The target was a PEBP (phosphatidylethanolamine-binding protein) family member. Its site combined an aromatic-rich helix, neighboring loops and a stretch near the amino terminus.

Target sequence: MTLERPIAPDPYELLPTVPSFTLTSDDVQNGEPMDARHAHGSTGGENVSPQLTWSDFPAETKSFTVTCYDPDAPTGSGFWHWVLVNVPVGVTQLPSGAGGAAGTDLGGAFSVRNDYGEQGYGGAAPPPGDRPHRYVFAVHALDVDHLDLTPDASPAYVGFNLTFHTLARAVIRPTYQIKE

Starting minibinder, 70 residues: NEEDEEERMQRFIKVVLLQTWQLLQEPLSKKELKQMYKKLRKVLDKMPEDDPYREEFEEIAKELEEKIAQ

Computed backbone of the complex, before any changes:
Amino acid sequence: MTLERPIAPDPYELLPTVPSFTLTSDDVQNGEPMDARHAHGSTGGENVSPQLTWSDFPAETKSFTVTCYDPDAPTGSGFWHWVLVNVPVGVTQLPSGAGGAAGTDLGGAFSVRNDYGEQGYGGAAPPPGDRPHRYVFAVHALDVDHLDLTPDASPAYVGFNLTFHTLARAVIRPTYQIKE
Amino acid sequence: NEEDEEERMQRFIKVVLLQTWQLLQEPLSKKELKQMYKKLRKVLDKMPEDDPYREEFEEIAKELEEKIAQ
């Protein structure tokens, strides 16, 4: 089943503009379908966060936040798949699966609750037959060495904090679709 | 340039106002409310007196202050 609707705006076109930097992945590519291993277990996927590598961020950067957001989810507010905060500035890559429970402790980094209600990366689960959804992975370079948050903070509250502290952002936008 | 920076600042102001309004609908902790208030206060202290969004920011900051005082 499909729901005909306008394409949701890219979130970073709506938010205050910041400089970009380089983000690449061994696992995902801009505009291309990602492997089913990055989909949620409910879809037959393996719930594995993709590998990410970033560079060329501003010299003033003191920490990163890594997110995955689906603006195409017909929930009224999109869907936050991953919000990993307080990544130390010395960390410039995450291995495949870093969004799992065992992989989230990187020198004080932690994930807040995603829109599945769990800490960590929750894989793609677009409605079967819907058009491809964008899974917007972003690395946000911040001007503070940490955000004073707890795992219970909402993704929206993290976003509020990011608005005040983001120096630059790097984004990669794979897609995922489940055919009927 | 100055036009691009002014546009970014105005978008920042609008985005922060909308984010704060939305977050006030959530059950935020007192710690979270205080953190928000502190950041909003900094924005207000730098806003020109004639900024078209100043009155709304003052109203939302007052709402946050009242929630914190409860």

All structures and effects of substitutions were predicted computationally, not measured. Below, substituted residues are always the binder's, and the partners they touch are the target's.

The first variant was S29T+Q35N. Ser29 had no steady partner, while Gln35 hydrogen-bonded to Asp148 and Tyr157. With these substitutions, the target was predicted to find the binder a tighter partner, and both were kept. Asn35 bonded to Tyr157 and Asn161, perhaps suiting its shorter reach, although the binder's Glu32 lost a backbone bond and its Leu40 left Phe160. Thr29 made no steady contact but may have contributed.

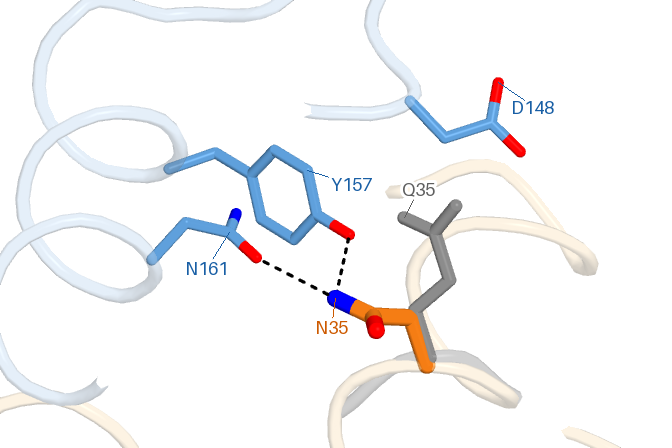
Q35N beside Asp148, Tyr157 and Asn161, with the old side chain gray, the new orange and target residues blue. Here and below, any dashes link polar atoms that lie close in one sampled model; the discussion ignores those that don't recur across predictions.

Q19E+L23Y altered the first helix, where Gln19 touched Phe160 and bonded to Thr163, and Leu23 nestled against Ala156, Tyr157 and Phe160. This variant was expected to associate far less readily than the best design so far. It could not be placed reliably; charge or bulk may have suited this greasy patch poorly.

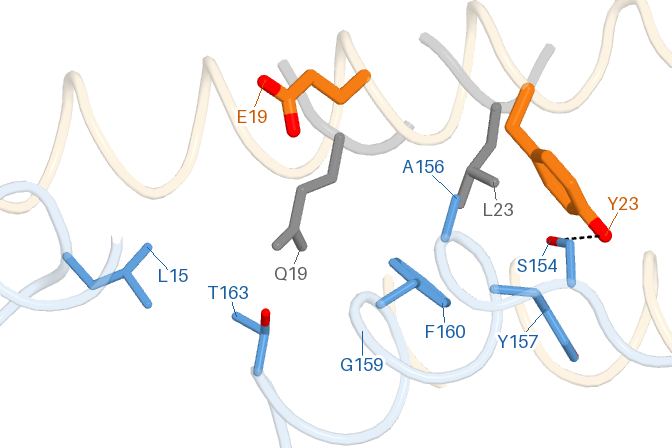
Q19E+L23Y near target Tyr157, Phe160 and Thr163.

In R8Y+R11Q+F12L+V43F, Arg8 had grazed Thr17, Arg11 had engaged Leu14 and Pro16, Phe12 had spanned Pro16, Thr163 and Phe164, and Val43 had touched Phe164. Against the best design so far, predicted binding was weaker. Tyr8 met Pro16, Gln11 bonded to Thr17's backbone and Phe43 retained Phe164, but Leu12 reached only Pro16, suggesting a lost hydrophobic bridge.

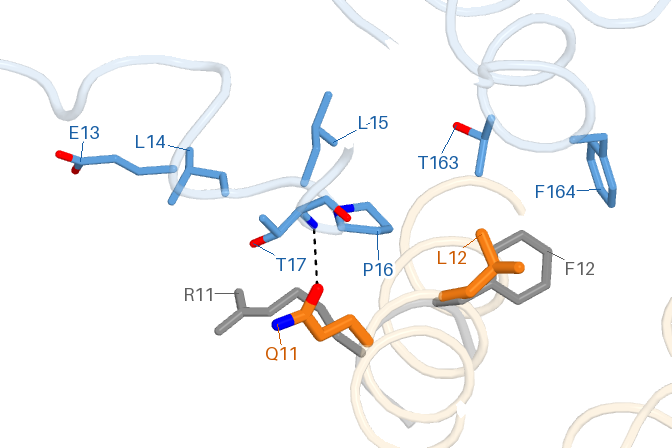
R11Q+F12L near target Leu14, Pro16 and Phe164.

R11H+E32M+K39L+V43A revisited Arg11 and Val43, adding Glu32, which lay against Tyr157, and Lys39, which crossed Phe160 and Phe164 to bond with His165. Together they weakened the modelled interaction. Met32 retained Tyr157, but His11 lost Pro16, Leu39 lost His165 and Ala43 only brushed Phe164, so several losses may have accumulated.

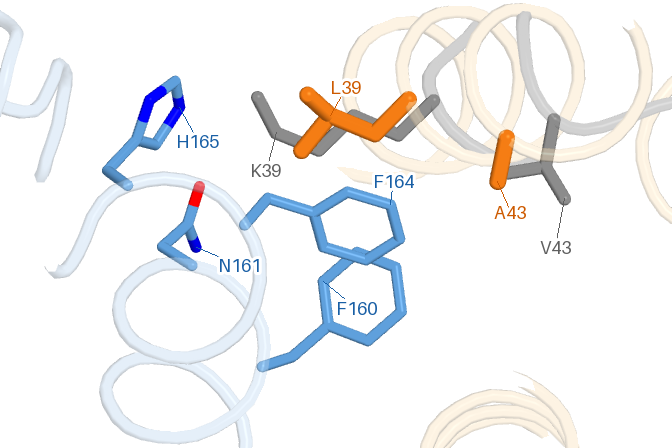
K39L+V43A near target Phe160, Phe164 and His165.

E26N+V43D replaced loop residue Glu26, bonded to Ser154, and Val43, beside Phe164. Predicted binding was reduced. Asn26 lost the bond and Asp43 set a charge against an aromatic ring, apparently outweighing new packing by the binder's Val16 and Leu40.

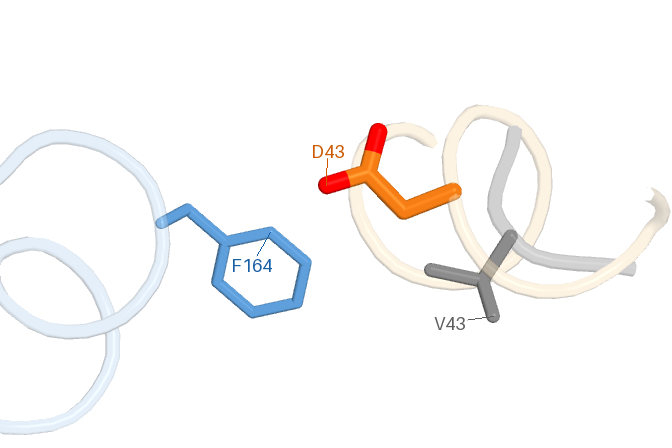
V43D beside target Phe164.

In L18Q+M36I, Leu18 had no steady partner, while Met36 had rested against Tyr157 and Phe160. The target was predicted to gain a tighter partner, and both substitutions were carried forward. The contacts stayed the same, leaving the gain unexplained, though isoleucine has less flexibility to lose on binding.

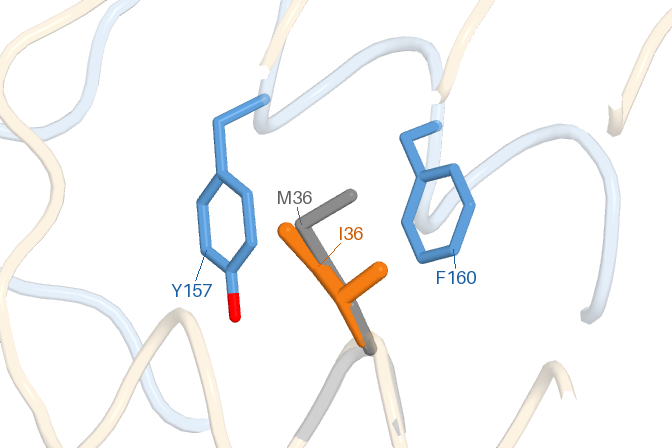
M36I beside target Tyr157 and Phe160.

R8E+N35F changed Arg8, now bonded to Thr17's backbone, and Asn35, bonded to Tyr157 and Asn161. The variant was expected to associate less readily. Glu8 kept its bond, whereas Phe35 lay against Tyr157, Phe160 and Asn161 without hydrogen bonding, possibly a poor trade.

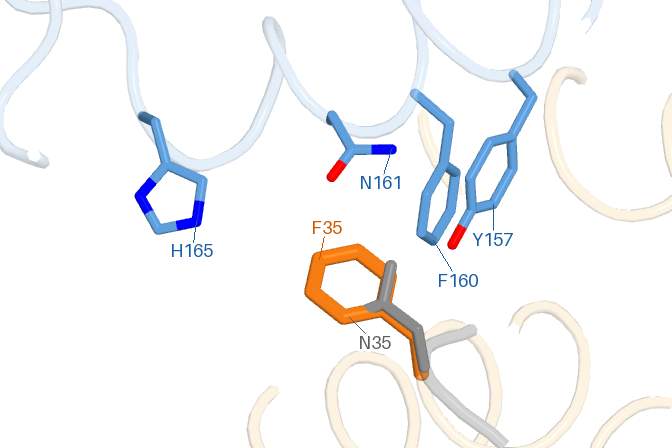
N35F among target Tyr157, Phe160, Asn161 and His165.

R8A+V16G+K31A+E32L replaced Arg8 at Thr17, Val16 at Phe164, Glu32 at Tyr157, and Lys31, which formed a salt bridge with Asp148. Compared with the best design so far, computed binding was much weaker. No dependable arrangement emerged. Glycine can destabilize helices and alanine cannot form salt bridges, so either might have mattered.

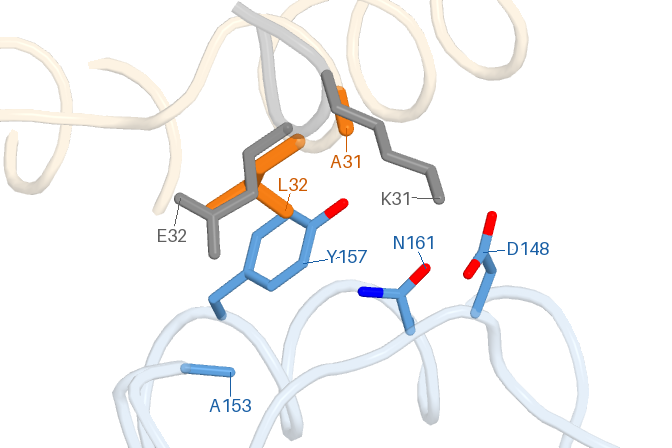
K31A+E32L, overlaid on the earlier design's pose, near target Asp148 and Tyr157.

R11L+E32L removed Arg11, which bonded to Leu14's backbone and touched Leu15 and Pro16, and Glu32, beside Tyr157. The pair greatly weakened the predicted interaction. Leu32 still met Tyr157, but Leu11 retained only Pro16 and the binder's Glu26 released Ser154, suggesting that these peripheral hydrogen bonds helped.

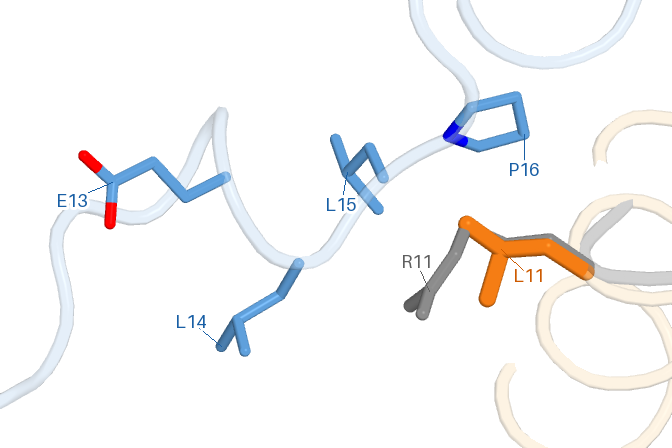
R11L near target Leu14, Leu15 and Pro16.

N35F+E63K replaced Asn35, partner of Tyr157 and Asn161, and the third helix's Glu63, which had no steady partner. Modelled binding fell sharply. Phe35 again exchanged hydrogen bonds for packing, and Lys63 stayed unengaged, so the contacts did not explain the steeper fall than with R8E+N35F.

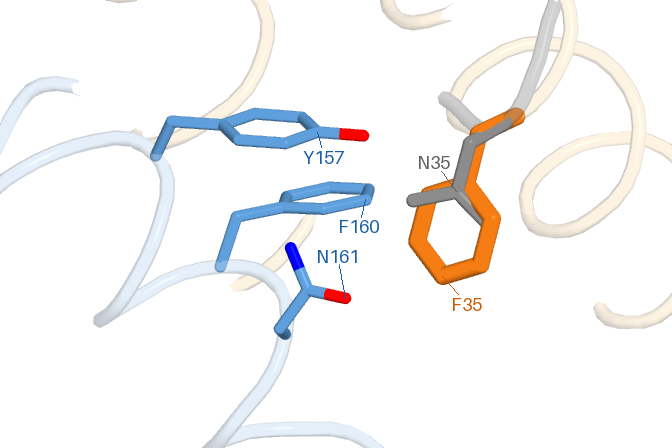
N35F beside target Tyr157, Phe160 and Asn161.

R8E+N35Y+E55A+K67R changed the hydrogen-bonding Arg8 and Asn35 alongside two third-helix residues without steady contacts. The target was predicted to find this an about equal partner, and it was not adopted. Glu8 bonded to Thr17, while Tyr35 packed like phenylalanine but also bonded to Asn161 and His165; the binder's Lys39 lost its His165 bond. The hydroxyl may have restored useful polarity.

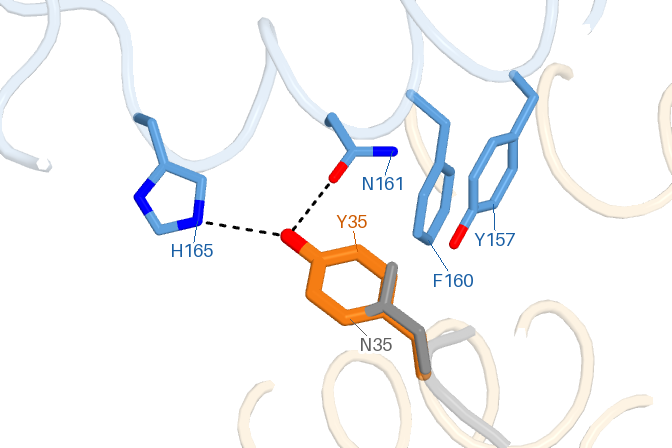
N35Y among target Tyr157, Phe160, Asn161 and His165.

V16L+E26M altered Val16, against Phe164, and Glu26, bonded to Ser154. The variant was expected to associate far less readily than the best design so far. Its placement was uncertain, but leucine may have crowded the interface, and methionine is a poor hydrogen-bonding substitute for glutamate.

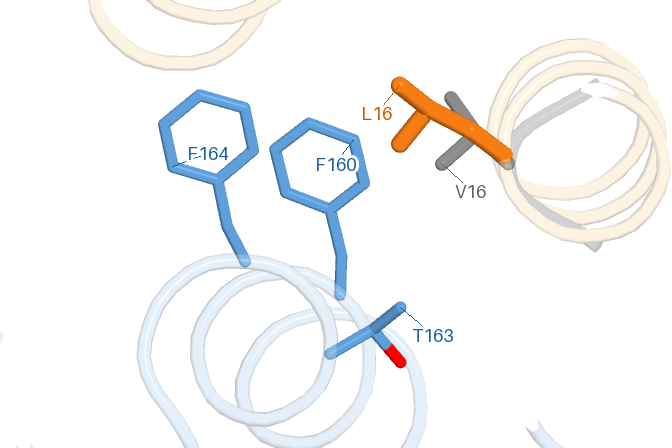
V16L near target Phe160, Thr163 and Phe164.

Q19N+L23V+N35W+I36Y changed Gln19, Leu23 and Ile36, all touching Phe160, and Asn35, bonded to Tyr157 and Asn161. Set against the best design so far, it was predicted to bind much more weakly. No trustworthy complex resulted; shortening side chains on one helix while enlarging those on the other plausibly spoiled the fit.

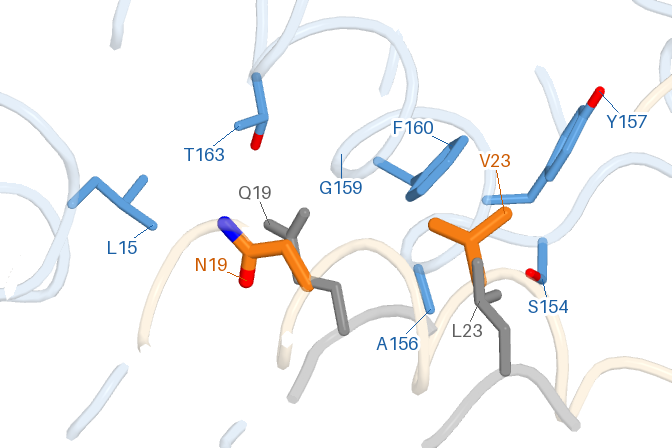
Q19N+L23V, overlaid on the earlier design's pose, near target Ala156, Phe160 and Thr163.

L23W+K39N replaced Leu23, against Ala156, Tyr157 and Phe160, and Lys39, along Phe160, Phe164 and His165. This greatly weakened the computed interaction, leaving no reliable pose. Tryptophan may have been too large, or asparagine too short.

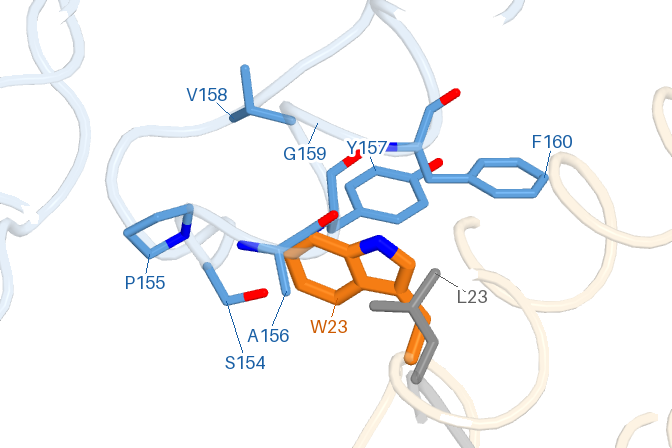
L23W, overlaid on the earlier design's pose, near target Ala156, Tyr157 and Phe160.

E6F+Q22K+Q25E+R41Q changed residues that all lacked steady target contacts. Predicted binding improved greatly, and this became the best design so far. Only Lys22 reached the target, just grazing Ser77, so the contacts did not explain the gain. Effects on helix stability or charge distribution were possible, but no single substitution could be credited.

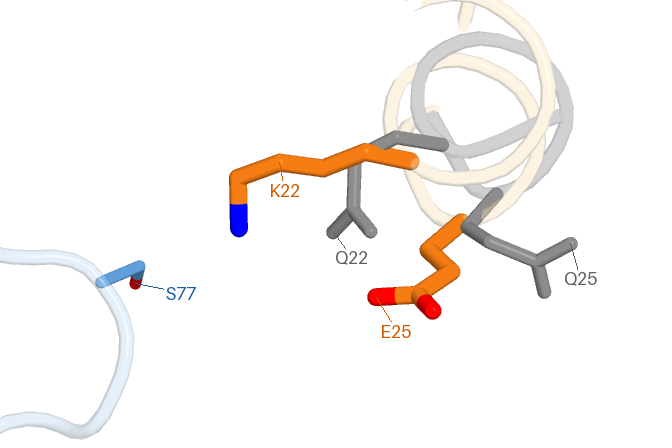
Q22K+Q25E with target Ser77.

Q19R+E32D+N35Q+I36L altered Gln19, at Phe160 and Thr163, and Glu32, Asn35 and Ile36, which surrounded Tyr157. The target was predicted to find this a much looser partner. Arg19 additionally reached Leu15 and Gly159, Asp32 gained a backbone bond to Tyr157, Gln35 exchanged Asn161 for Asp148, and Leu36 lost Tyr157. The new contacts perhaps could not offset poorer packing or the cost of burying a charge.

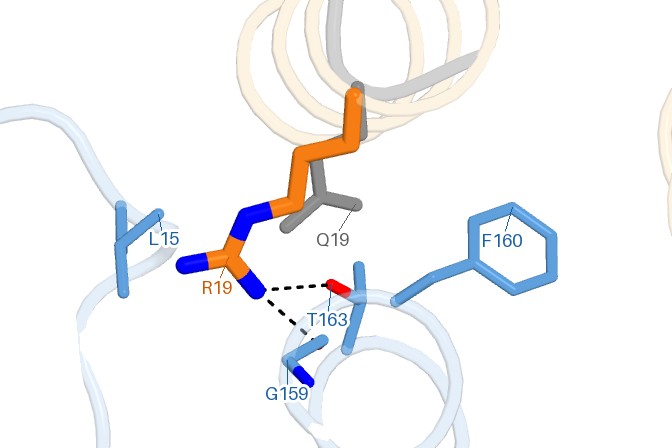
Q19R near target Leu15, Gly159, Phe160 and Thr163.

The best design overall carried E6F+L18Q+Q22K+Q25E+S29T+Q35N+M36I+R41Q. It had a confidently modelled interface and was predicted to bind far better than the starting design.

Final sequence: NEEDEFERMQRFIKVVLQQTWKLLEEPLTKKELKNIYKKLQKVLDKMPEDDPYREEFEEIAKELEEKIAQ

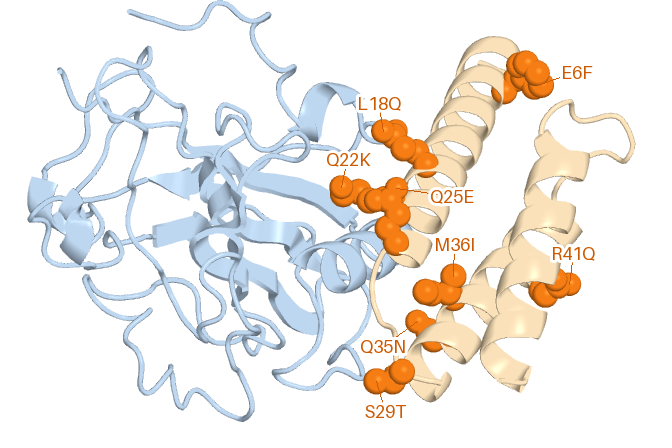
The final complex, with the target pale blue, the binder pale orange and substituted side chains as orange spheres.

For this target, the predictions favored a binder whose hydrophobic face covered the target's Tyr157, Phe160 and Phe164 with modest aliphatic side chains: Val16, Leu23, Ile36 and Val43. The binder's aromatic Phe12 bridged to the target's Pro16, where binder Arg11 and Val15 also packed. Around this core they favored polar groups of suitable reach, pairing binder Gln19, Glu26, Lys31, Asn35 and Lys39 with target Thr163, Ser154, Asp148, Asn161 and His165, respectively. Positions outside the interface also merited attention. Because substitutions always came in groups, the cautions remain tentative, but the predictions disfavored variants that resized binder positions 16 or 23, shrank 12, put charge at 19 or 43, or removed hydrogen-bonding groups from 11, 26, 35 or 39.